# Antibody changes against an Agaricomycetes alpha beta-hydrolase

The target is an alpha beta-hydrolase from Agaricomycetes: MSQYSATAVTLVGHSLGAALSLLDSVYLPLHLPSGTTFKTVNYGLPRVGNQAFADYVDANLKLTHINNEEDPIPTVPGMFLGFVHPAGEVHIQDSGSWDTCPGQDNNSTLCIVGDVPNVFDGDLDNHDGPYNGVTMGCKS

The starting antibody Fv, numbered sequentially along each chain: VH: EVQLQQSGAELVKPGASVKLSCTASGFKSPSGNFHWVKQRPEQGLEWIGRIKQPKGKKKYDPKFQGKATITADTSSNTAYLQLSSLTSEDTAVYYCARGDERIYWGQGTTLTVSS VL: DIVLTQSQKFMSTSVGDRVSVTCKASQNDHINYAWYQQKPGQSPKALIYSAFTLFSGVPDRFTGSGSGTDFTLTISNVQSEDLAEYFCQQHYKKYETFGGGTKLEIK

This is the structural model for those sequences.
């Protein structure tokens, strides 16, 4: 960065890596030059923090978090435990279309909270994708 | 009050088919899965499958492919479990379940397959 | 397919005791686990999801724990109303699977 005029950082993660990516996107602006812009794109992001954390993210970060079909991971930990998603959800329908989901924990049936109201309704196969034709994870 | 009301007990002959019902009321979310679960005496719970309303998306345990057909009527908030080619192995209590802030279960429907 | 084994079919305990019900999965898949309680003559009731998270209204004497293939439901300060059969459940990629159950008797 010192030898280049780089002023933008993009963070990307999936599943647990998405949670870490979000935490990094809160941390790094405190320790990088002022004027550095940050964008975070996460896939299958679980809830990370409480209402205050989600509000901080909304006020200070550019976050997009993409949820696939009936993936249950973005619905845990549950909201009744005080966990809240930041805004910026994009939900992939069974058809493959992508819907924006305004606000925090949007309960529309076109968004993850309404589409997967509990883990009993989830399908963990959807957690790995496909996300726009790309499937996560290595063959093991 | 959140409720899942299941149809009454059935006594049927081997080789026949039966259709069990489960009607939901009081749920906050208009979307959700109806799950069907089989329980035989002194045996555990066996998940049969689910159907998601209003989408109609279905999923079955492979052990019940060809045995079970799950359908739903969105307008009446009712899910159905049809079991075909009944044998004594199908004698069980059948539960429906659906989530909201917690998982609700119906009262169960006893199916007896006997000649 | 993932098989859930509850090796203890029956357990006996006393009011006030601490008891642990175990469940072992045939594969390590890191998928969320749940615990259900079924009292005699009643429908199952969900206690715990995501291995350790209580459903609303479940007493905090119920605790879920475990990792990998080994999962435990612990009941501290057992009460007489805890007489029930306890089932583990694992969500795996396509299907949901239940353990065989553990009947808890209270002396």
């Amino acid at each position: 960065m010192s030898q280049y005029s780089a002023t933008a950082v993009t963070l990307v993660g999936h599943s647990l890596g998405a949670a870490l990516s979000l935490l990094d996107s809160v941390y790094l602006p405190l320790h990088l030059p002022s004027g550095t812009t940050f964008k975070t794109v996460n896939y299958g992001l679980p809830r990370v923090g409480n209402q205050a954390f989600a509000d901080y993210v909304d006020a200070n970060l550019k976050l997009t978090h993409i949820n696939n079909e009936e993936d249950p991971i973005p619905t845990v930990p549950g909201m009744f435990l005080g966990f809240v998603h930041p805004a910026g959800e994009v939900h992939i329908q069974d058809s493959g279309s992508w819907d924006t989901c305004p606000g925090q924990d949007n309960n529309s049936t076109l968004c993850i909270v309404g589409d997967v109201p509990n883990v009993f309704d989830g399908d963990l196969d959807n957690h790995d994708g496909p996300y726009n034709g790309v499937t996560m994870g290595c063959k093991s | 009050e959140v409720q899942l009301q299941q149809s009454g007990a059935e006594l049927v002959k081997p080789g026949a088919s039966v259709k069990l019902s489960c009607t939901a009321s009081g749920f906050k979310s208009p979307s959700g899965n109806f799950h069907w679960v089989k329980q035989r005496p002194e045996q555990g719970l066996e998940w049969i499958g689910r159907i998601k309303q209003p989408k109609g998306k279905k999923k079955y345990d492979p052990k019940f492919q060809g045995k079970a057909t799950i359908t739903a009527d969105t307008s009446s908030n009712t899910a159905y479990l049809q079991l075909s080619s009944l044998t004594s192995e199908d004698t069980a209590v059948y539960y429906c379940a659906r989530g909201d802030e917690r998982i609700y279960w119906g009262q169960g429907t006893t199916l007896t397959v006997s000649s | 397919d993932i098989v859930l084994t509850q090796s203890q079919k029956f357990m006996s305990t006393s009011v006030g005791d601490r008891v642990s019900v175990t469940c072992k999965a045939s594969q390590n898949d890191h998928i969320n686990y749940a615990w259900y309680q079924q009292k005699p003559g009643q429908s199952p009731k969900a206690l715990i999801y995501s291995a350790f998270t209580l459903f609303s209204g479940v007493p905090d004497r119920f605790t879920g724990s475990g990792s990998g293939t080994d999962f435990t439901l612990t009941i501290s300060n057992v009460q007489s109303e805890d007489l029930a059969e306890y089932f583990c459940q694992q969500h795996y990629k396509k299907y949901e699977t239940f353990g065989g159950g553990t009947k808890l008797e209270i002396k």

All structures and binding effects here are inferred by computation rather than observed.

## The heavy and light CDR loops

True or false: phenylalanine in place of heavy Lys55 (CDR-H2), with tyrosine in place of light Ser50 (CDR-L2), would boost predicted affinity.

Result: False; it stays about level. The starting design has no dependable docking pose. In the variant, light Tyr50 hydrogen-bonds to target Thr75 and leans on target Val76, while heavy Phe55 finds no lasting partner. The start remains the running best.

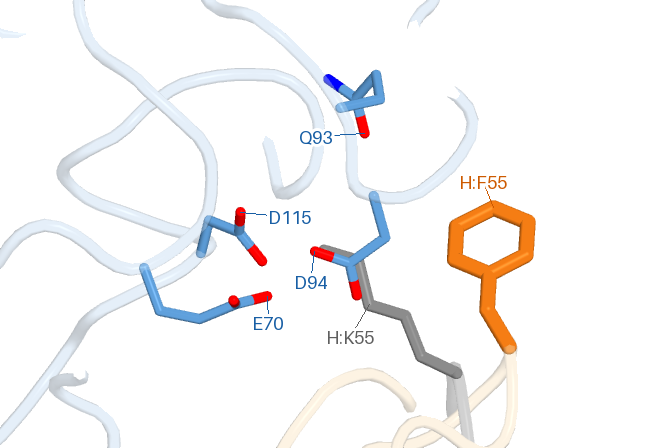
Phenylalanine in place of heavy Lys55 with target Glu70, Gln93, Asp94 and Asp115, showing the old side chain gray, the new orange and the target blue. Each close-up shows one of several predicted models, with close polar atoms joined by dashes; the text counts only contacts that most of the models share.

With lysine in place of heavy Asn33 (CDR-H1) and glutamine in place of heavy Ile103 (CDR-H3), is the variant predicted to bind more tightly than the running best?

Result: No, less tightly. One change adds charge and the other removes a hydrophobic side chain, but neither design docks convincingly, so contacts cannot explain the loss.

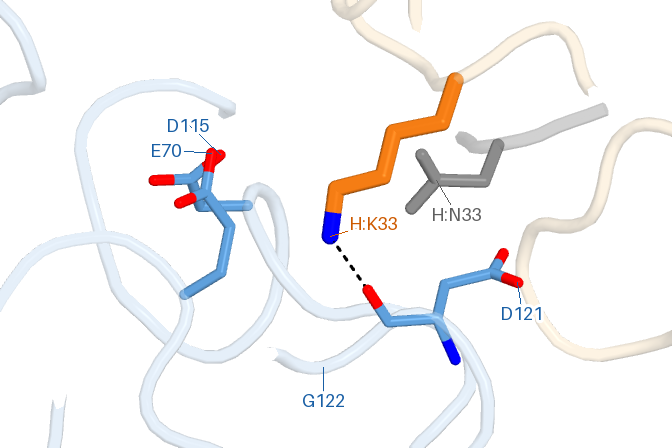
Lysine in place of heavy Asn33, with target Glu70, Asp115, Asp121 and Gly122.

Does a CDR-H3 variant with isoleucine in place of heavy Gly99, asparagine in place of heavy Asp100 and methionine in place of heavy Ile103 retain less predicted affinity?

Result: Yes, it retains less. The loop gains bulk and sheds a negative charge, yet its placement stays uncertain and no single change can be blamed.

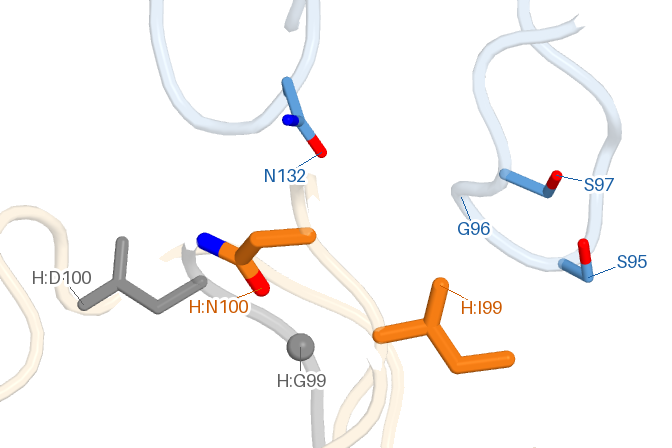
Isoleucine and asparagine in place of heavy Gly99 and Asp100, the old binder overlaid on the new pose, with target Ser95, Gly96, Ser97 and Asn132.

Do leucine in place of heavy His35 (CDR-H1), serine in place of heavy Gly99 and leucine in place of light Phe55 (CDR-L2) compromise modelled binding?

Result: Yes, they compromise it. Again there is no trustworthy pose to say why, and the start stays the running best.

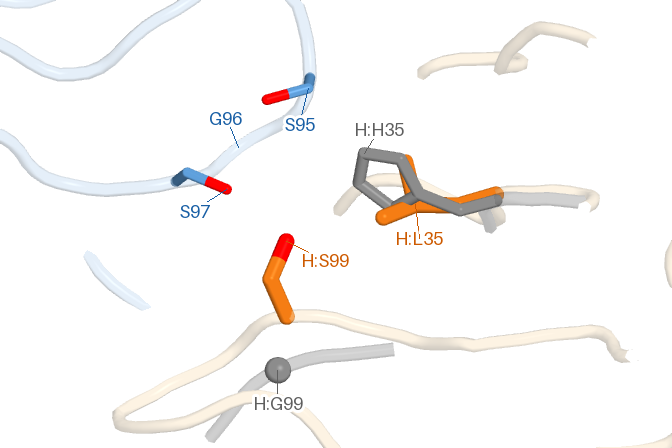
Serine and leucine in place of heavy Gly99 and His35, the old binder overlaid on the new pose, with target Ser95, Gly96 and Ser97.

Tighter or looser predicted binding after tryptophan in place of light Asn32 (CDR-L1)?

Result: Tighter. A defined pose emerges, with the tryptophan lying against target Ile73 and Val76. Its broad ring can cover these hydrophobic side chains as a small, polar asparagine cannot, which probably anchors the antibody. This variant becomes the running best.

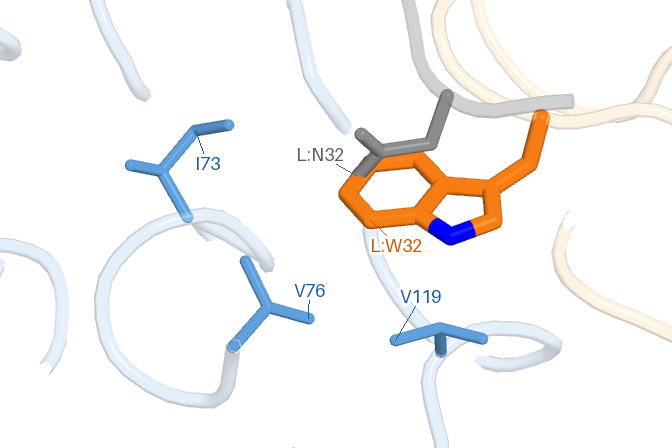
Tryptophan in place of light Asn32, with target Ile73, Val76 and Val119.

## CDR-H2 and the target's acidic patch

Say whether phenylalanine in place of heavy Lys52 (CDR-H2), with glycine in place of light Tyr49 (framework), hurts or helps predicted binding.

Result: It hurts badly. In the running best, heavy Lys52 forms salt bridges with target Glu70 and Asp115 and hydrogen-bonds to the latter's backbone, while light Tyr49 rests on target Val119. Phenylalanine cannot pair with acids, glycine has no side chain to offer, and the pose becomes unreliable. Either loss could be responsible.

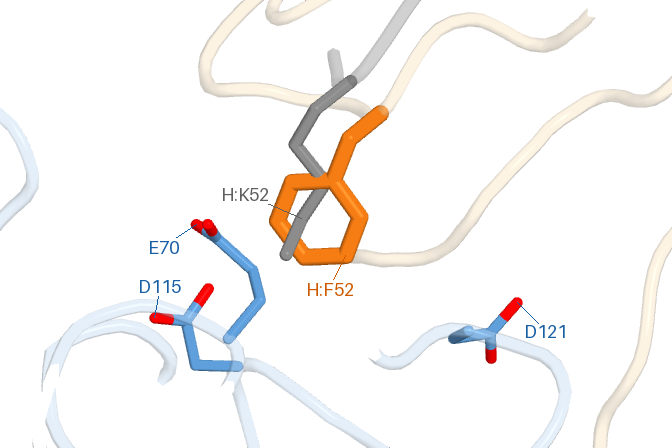
Phenylalanine in place of heavy Lys52, with target Glu70, Asp115 and Asp121.

True or false: glutamate in place of heavy Ser29 (CDR-H1), tyrosine in place of heavy Lys55 and histidine in place of heavy Lys57 (CDR-H2) would raise computed affinity.

Result: False; it falls steeply. Heavy Ser29 sat against target Pro117, and the lysines between them formed salt bridges to target Glu69, Glu70, Asp94 and Asp115. The variant no longer docks clearly. Removing positive charge and adding negative charge plausibly suits this acidic surface poorly. The tryptophan variant remains the running best.

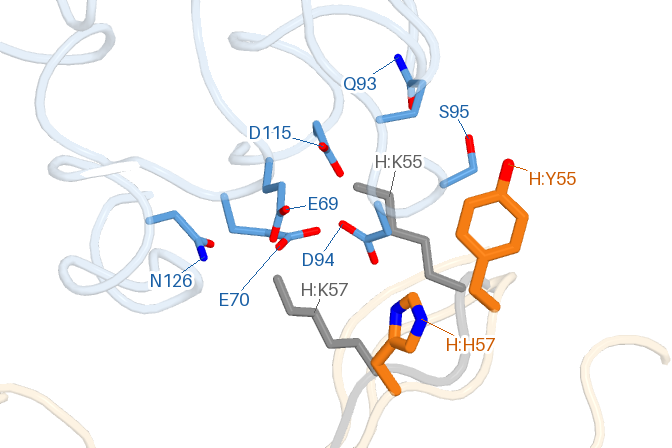
Tyrosine and histidine in place of heavy Lys55 and Lys57, overlaid on the earlier pose, with target residues including Glu69, Glu70, Asp94 and Asp115.

## CDR-L3, the heavy loops and the target's Asn118 to Asp125 stretch

With leucine in place of light Lys94 and histidine in place of light Glu96, both in CDR-L3, is the variant modelled to bind more tightly?

Result: Yes, more tightly. The old residues only grazed target Asp125 and Phe120, respectively. Now light Leu94 nestles against target Asp123, and light His96 lies against Phe120 and hydrogen-bonds to its backbone. A ring that can donate a hydrogen bond seems a better match there than a carboxylate.

The pose also shifts: light Trp32 reaches target Leu124 and heavy Lys55 bonds to target Gln93, while heavy Arg50 loses its salt bridge to target Asp123. The credit cannot be divided, and both changes enter the running best.

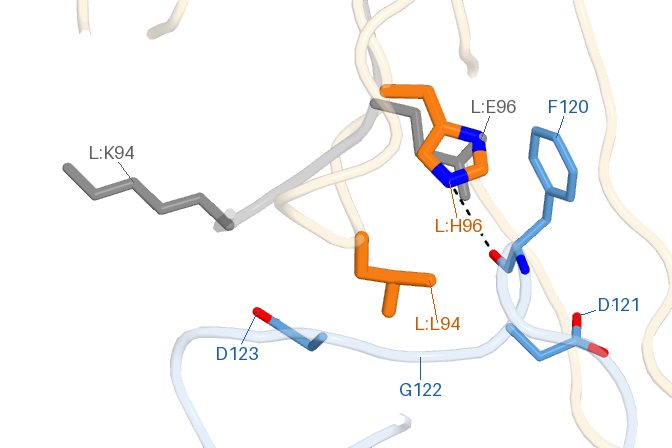
Leucine and histidine in place of light Lys94 and Glu96, the old binder overlaid on the new pose, with target Phe120, Asp121, Gly122 and Asp123.

Is less predicted affinity retained with threonine in place of heavy Ser31 (CDR-H1), arginine in place of heavy Lys57 and phenylalanine in place of light Tyr49?

Result: No, about the same. Heavy Thr31 brushes target Thr109 as serine did. Heavy Arg57 stays against target Asp94 without the salt bridge, while heavy Lys59 gains one to target Glu70. Light Phe49 keeps target Val119 but lets go of Phe120. These conservative changes may roughly balance, and none is kept.

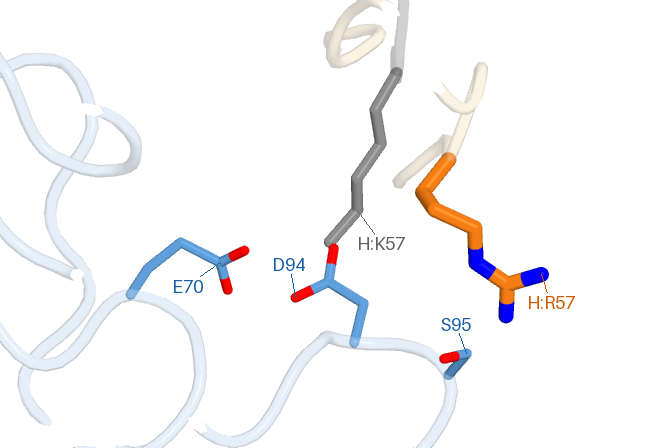
Arginine in place of heavy Lys57, with target Glu70, Asp94 and Ser95.

Do alanine in place of heavy Asn33 and aspartate in place of light Tyr92 (CDR-L3) compromise predicted binding?

Result: No, they improve it. Heavy Asn33 touched and hydrogen-bonded to target Asp121; alanine bonds to it through its own backbone. Light Asp92 keeps tyrosine's contact and backbone-to-backbone hydrogen bond with target Leu124.

The gain may lie nearby, perhaps because smaller side chains let the loops settle. Heavy Ser31 bonds to the backbone of target Gly114, heavy His35 meets target Phe120, and heavy Lys57 pairs with target Asp115, although some other contacts lapse. Both changes join the running best.

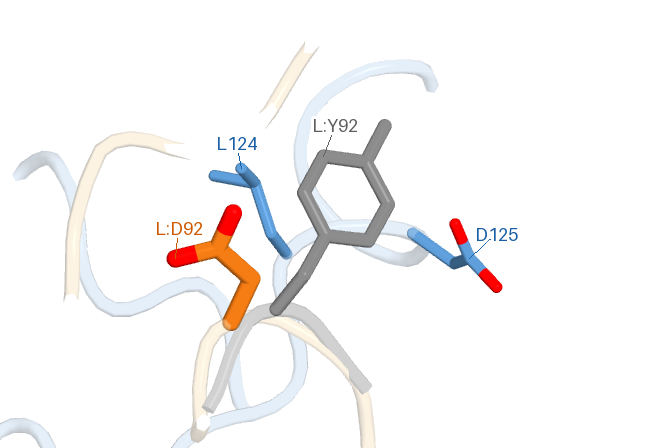
Aspartate in place of light Tyr92, with target Leu124 and Asp125.

Tighter or looser modelled binding after valine in place of heavy Gly99?

Result: Neither, really. Glycine's backbone hydrogen bond to target Asn118 gives way to valine's close fit against Asn118 and Phe120. The exchange appears to be even, and the running best keeps glycine.

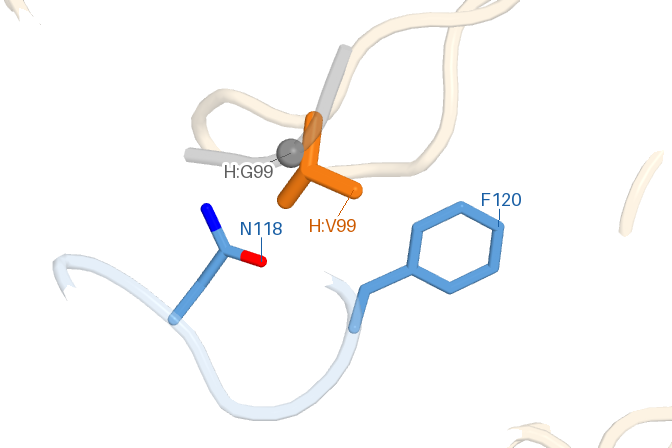
Valine in place of heavy Gly99, with target Asn118 and Phe120.

Say whether glycine in place of heavy Ala33, with serine in place of light Lys93 (CDR-L3), hurts or helps computed binding.

Result: It hurts. Glycine preserves the backbone bond to target Asp121, but serine gives up lysine's salt bridge to target Asp125 and only skims that region. Heavy His35 also leaves target Phe120. New heavy-chain salt bridges to target Glu70 apparently fail to compensate.

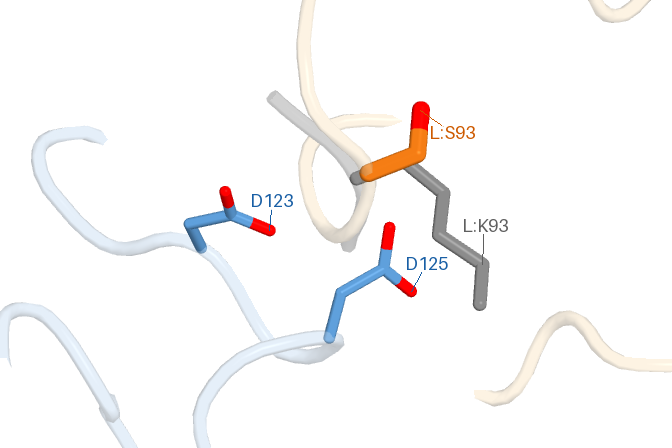
Serine in place of light Lys93, with target Asp123 and Asp125.

True or false: glutamate in place of heavy Asp100, with glutamine in place of light Lys93, would boost expected affinity.

Result: False; it goes down. Either acid at heavy 100 makes only glancing contact with target Asn118. Glutamine is long but uncharged, so the salt bridge to target Asp125 disappears, and light His96 loses its bond to the target Phe120 backbone. Both variants lacking light Lys93 fare worse, suggesting its charge matters, though each carries another change.

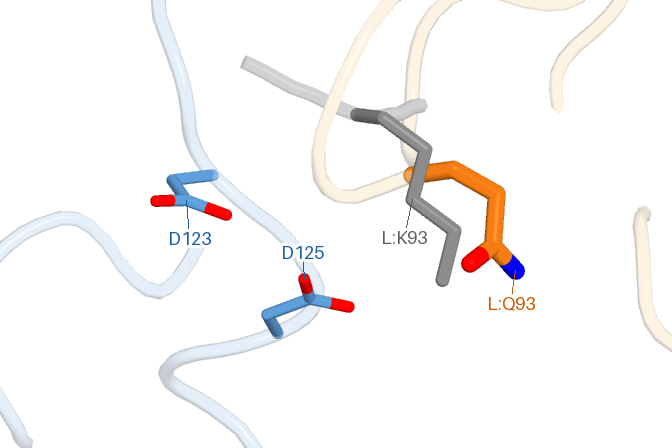
Glutamine in place of light Lys93, with target Asp123 and Asp125.

With arginine in place of heavy Lys57 and glutamate in place of light His96, is binding predicted to be tighter than in the running best?

Result: No, less tight. Arginine keeps the salt bridges to target Glu70 and Asp94 and trades Asp115 for Glu69. Glutamate loses histidine's hydrogen bond and snug contact with target Phe120, and light Asp92 loses its backbone bond to target Leu124. Since an earlier variant tolerated this arginine, losing histidine is the likelier cause. The running best stands.

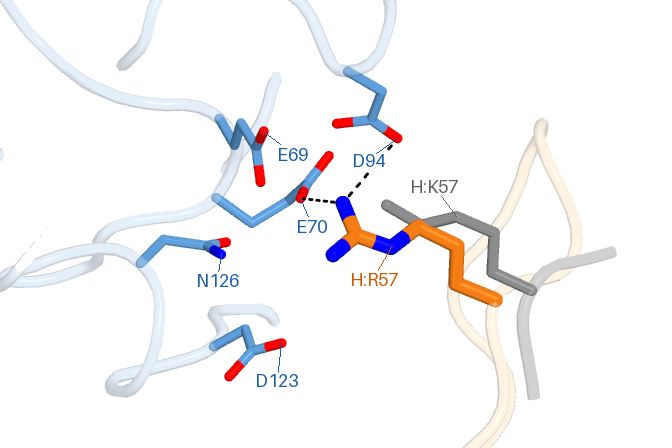
Arginine in place of heavy Lys57, the old binder overlaid on the new pose, with target Glu69, Glu70, Asp94, Asp123 and Asn126.

## CDR-L2 and its neighbouring framework

Does the variant with serine in place of light Phe52 (CDR-L2) retain less computed affinity?

Result: No, it retains about the same. Neither side chain engages the target consistently, which probably explains the indifference. The change is not kept.

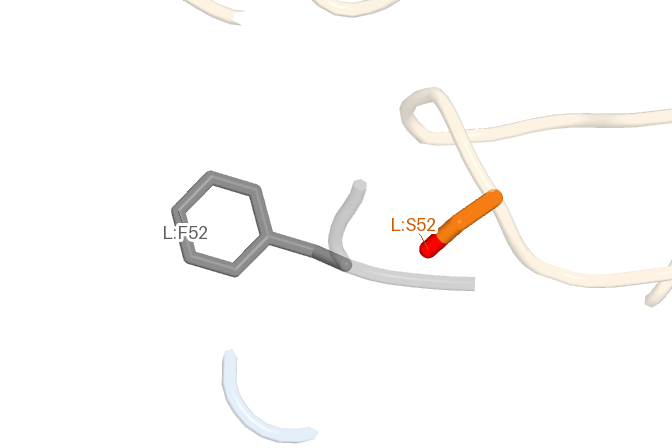
Serine in place of light Phe52, the old binder overlaid on the new pose, with no target residue near enough to draw.

Does leucine in place of light Tyr49 compromise predicted binding?

Result: Yes, it does. Tyrosine only brushes target Val119 here, and leucine has no stable contact. Light Lys93 also comes near the like-charged target Lys139. These small differences explain the loss only partly. The earlier variants, with phenylalanine tolerated and glycine faring badly amid other changes, are consistent with a preference for an aromatic ring. Tyrosine stays.

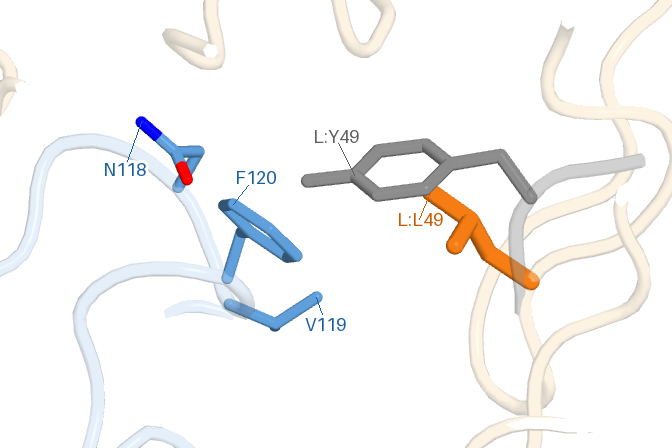
Leucine in place of light Tyr49, with target Asn118, Val119 and Phe120.

## The heavy loops around target Thr109 and Phe120

Tighter or looser predicted binding after serine in place of heavy Gly32 (CDR-H1), leucine in place of heavy Pro54 (CDR-H2) and valine in place of heavy Gly99?

Result: Tighter. Leucine sits firmly against target Thr109, which proline scarcely reached. Serine, like glycine, lightly touches target Pro117 and Asp121, and adds Asn118. Valine again trades a backbone bond for contact with target Asn118 and Phe120. Heavy Arg50 gains a salt bridge to target Glu70 and heavy Lys52 engages target Asp121, while light Trp32 leaves target Leu124.

Valine alone made little difference, so the gain presumably needs at least one of its companions. All these changes are carried forward.

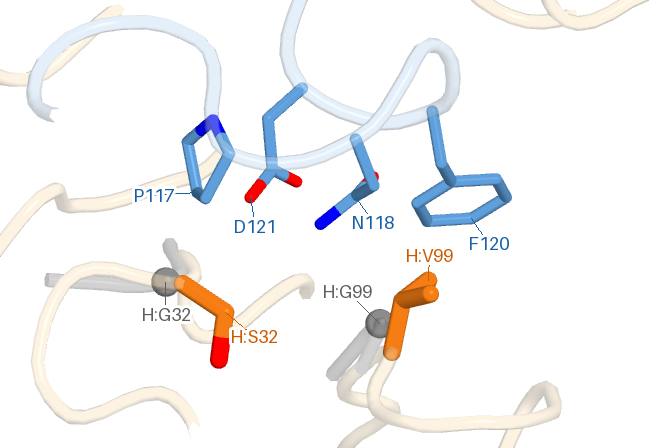
Valine and serine in place of heavy Gly99 and Gly32, with target Pro117, Asn118, Phe120 and Asp121.

## The whole interface

That variant is the best overall, with a confidently modelled interface and far better predicted binding than the start: VH: EVQLQQSGAELVKPGASVKLSCTASGFKSPSSAFHWVKQRPEQGLEWIGRIKQLKGKKKYDPKFQGKATITADTSSNTAYLQLSSLTSEDTAVYYCARVDERIYWGQGTTLTVSS VL: DIVLTQSQKFMSTSVGDRVSVTCKASQNDHIWYAWYQQKPGQSPKALIYSAFTLFSGVPDRFTGSGSGTDFTLTISNVQSEDLAEYFCQQHDKLYHTFGGGTKLEIK

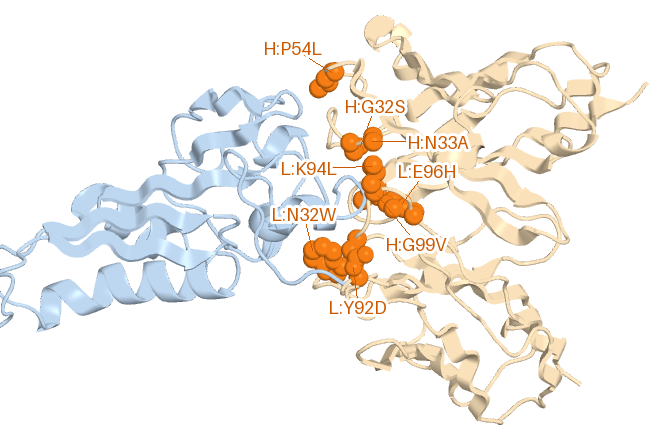
The final complex, with the target pale blue, the binder pale orange and side chains that differ from the start as orange spheres.

What does this target want? The predictions favor a large aromatic at light 32: tryptophan, the only change to help on its own, ends up covering target Pro72, Ile73, Val76 and Val119. They favor a basic CDR-H2, with heavy Arg50, Lys52, Lys57 and Lys59 facing the acidic patch of target Glu70, Asp94 and Asp115. Heavy Lys55 bonds to target Gln93 and joins heavy Leu54 against target Thr109.

Around target Phe120 they favor rings and hydrophobic side chains: light His91 and His96, and heavy Val99 and Ile103. Heavy Ala33 and His35 hydrogen-bond to target Asp121. CDR-L3 follows the target's next residues, with light Leu94 at Asp123, light Asp92 bonding backbone to backbone with Leu124, and a positive light Lys93 opposite Asp125.

The predictions argue against stripping charge from the docked CDR-H2 or from light 93, putting an acid at light 96, or removing the aromatic ring at light 49. Only the last was tested alone, so the others remain inferences from combined changes.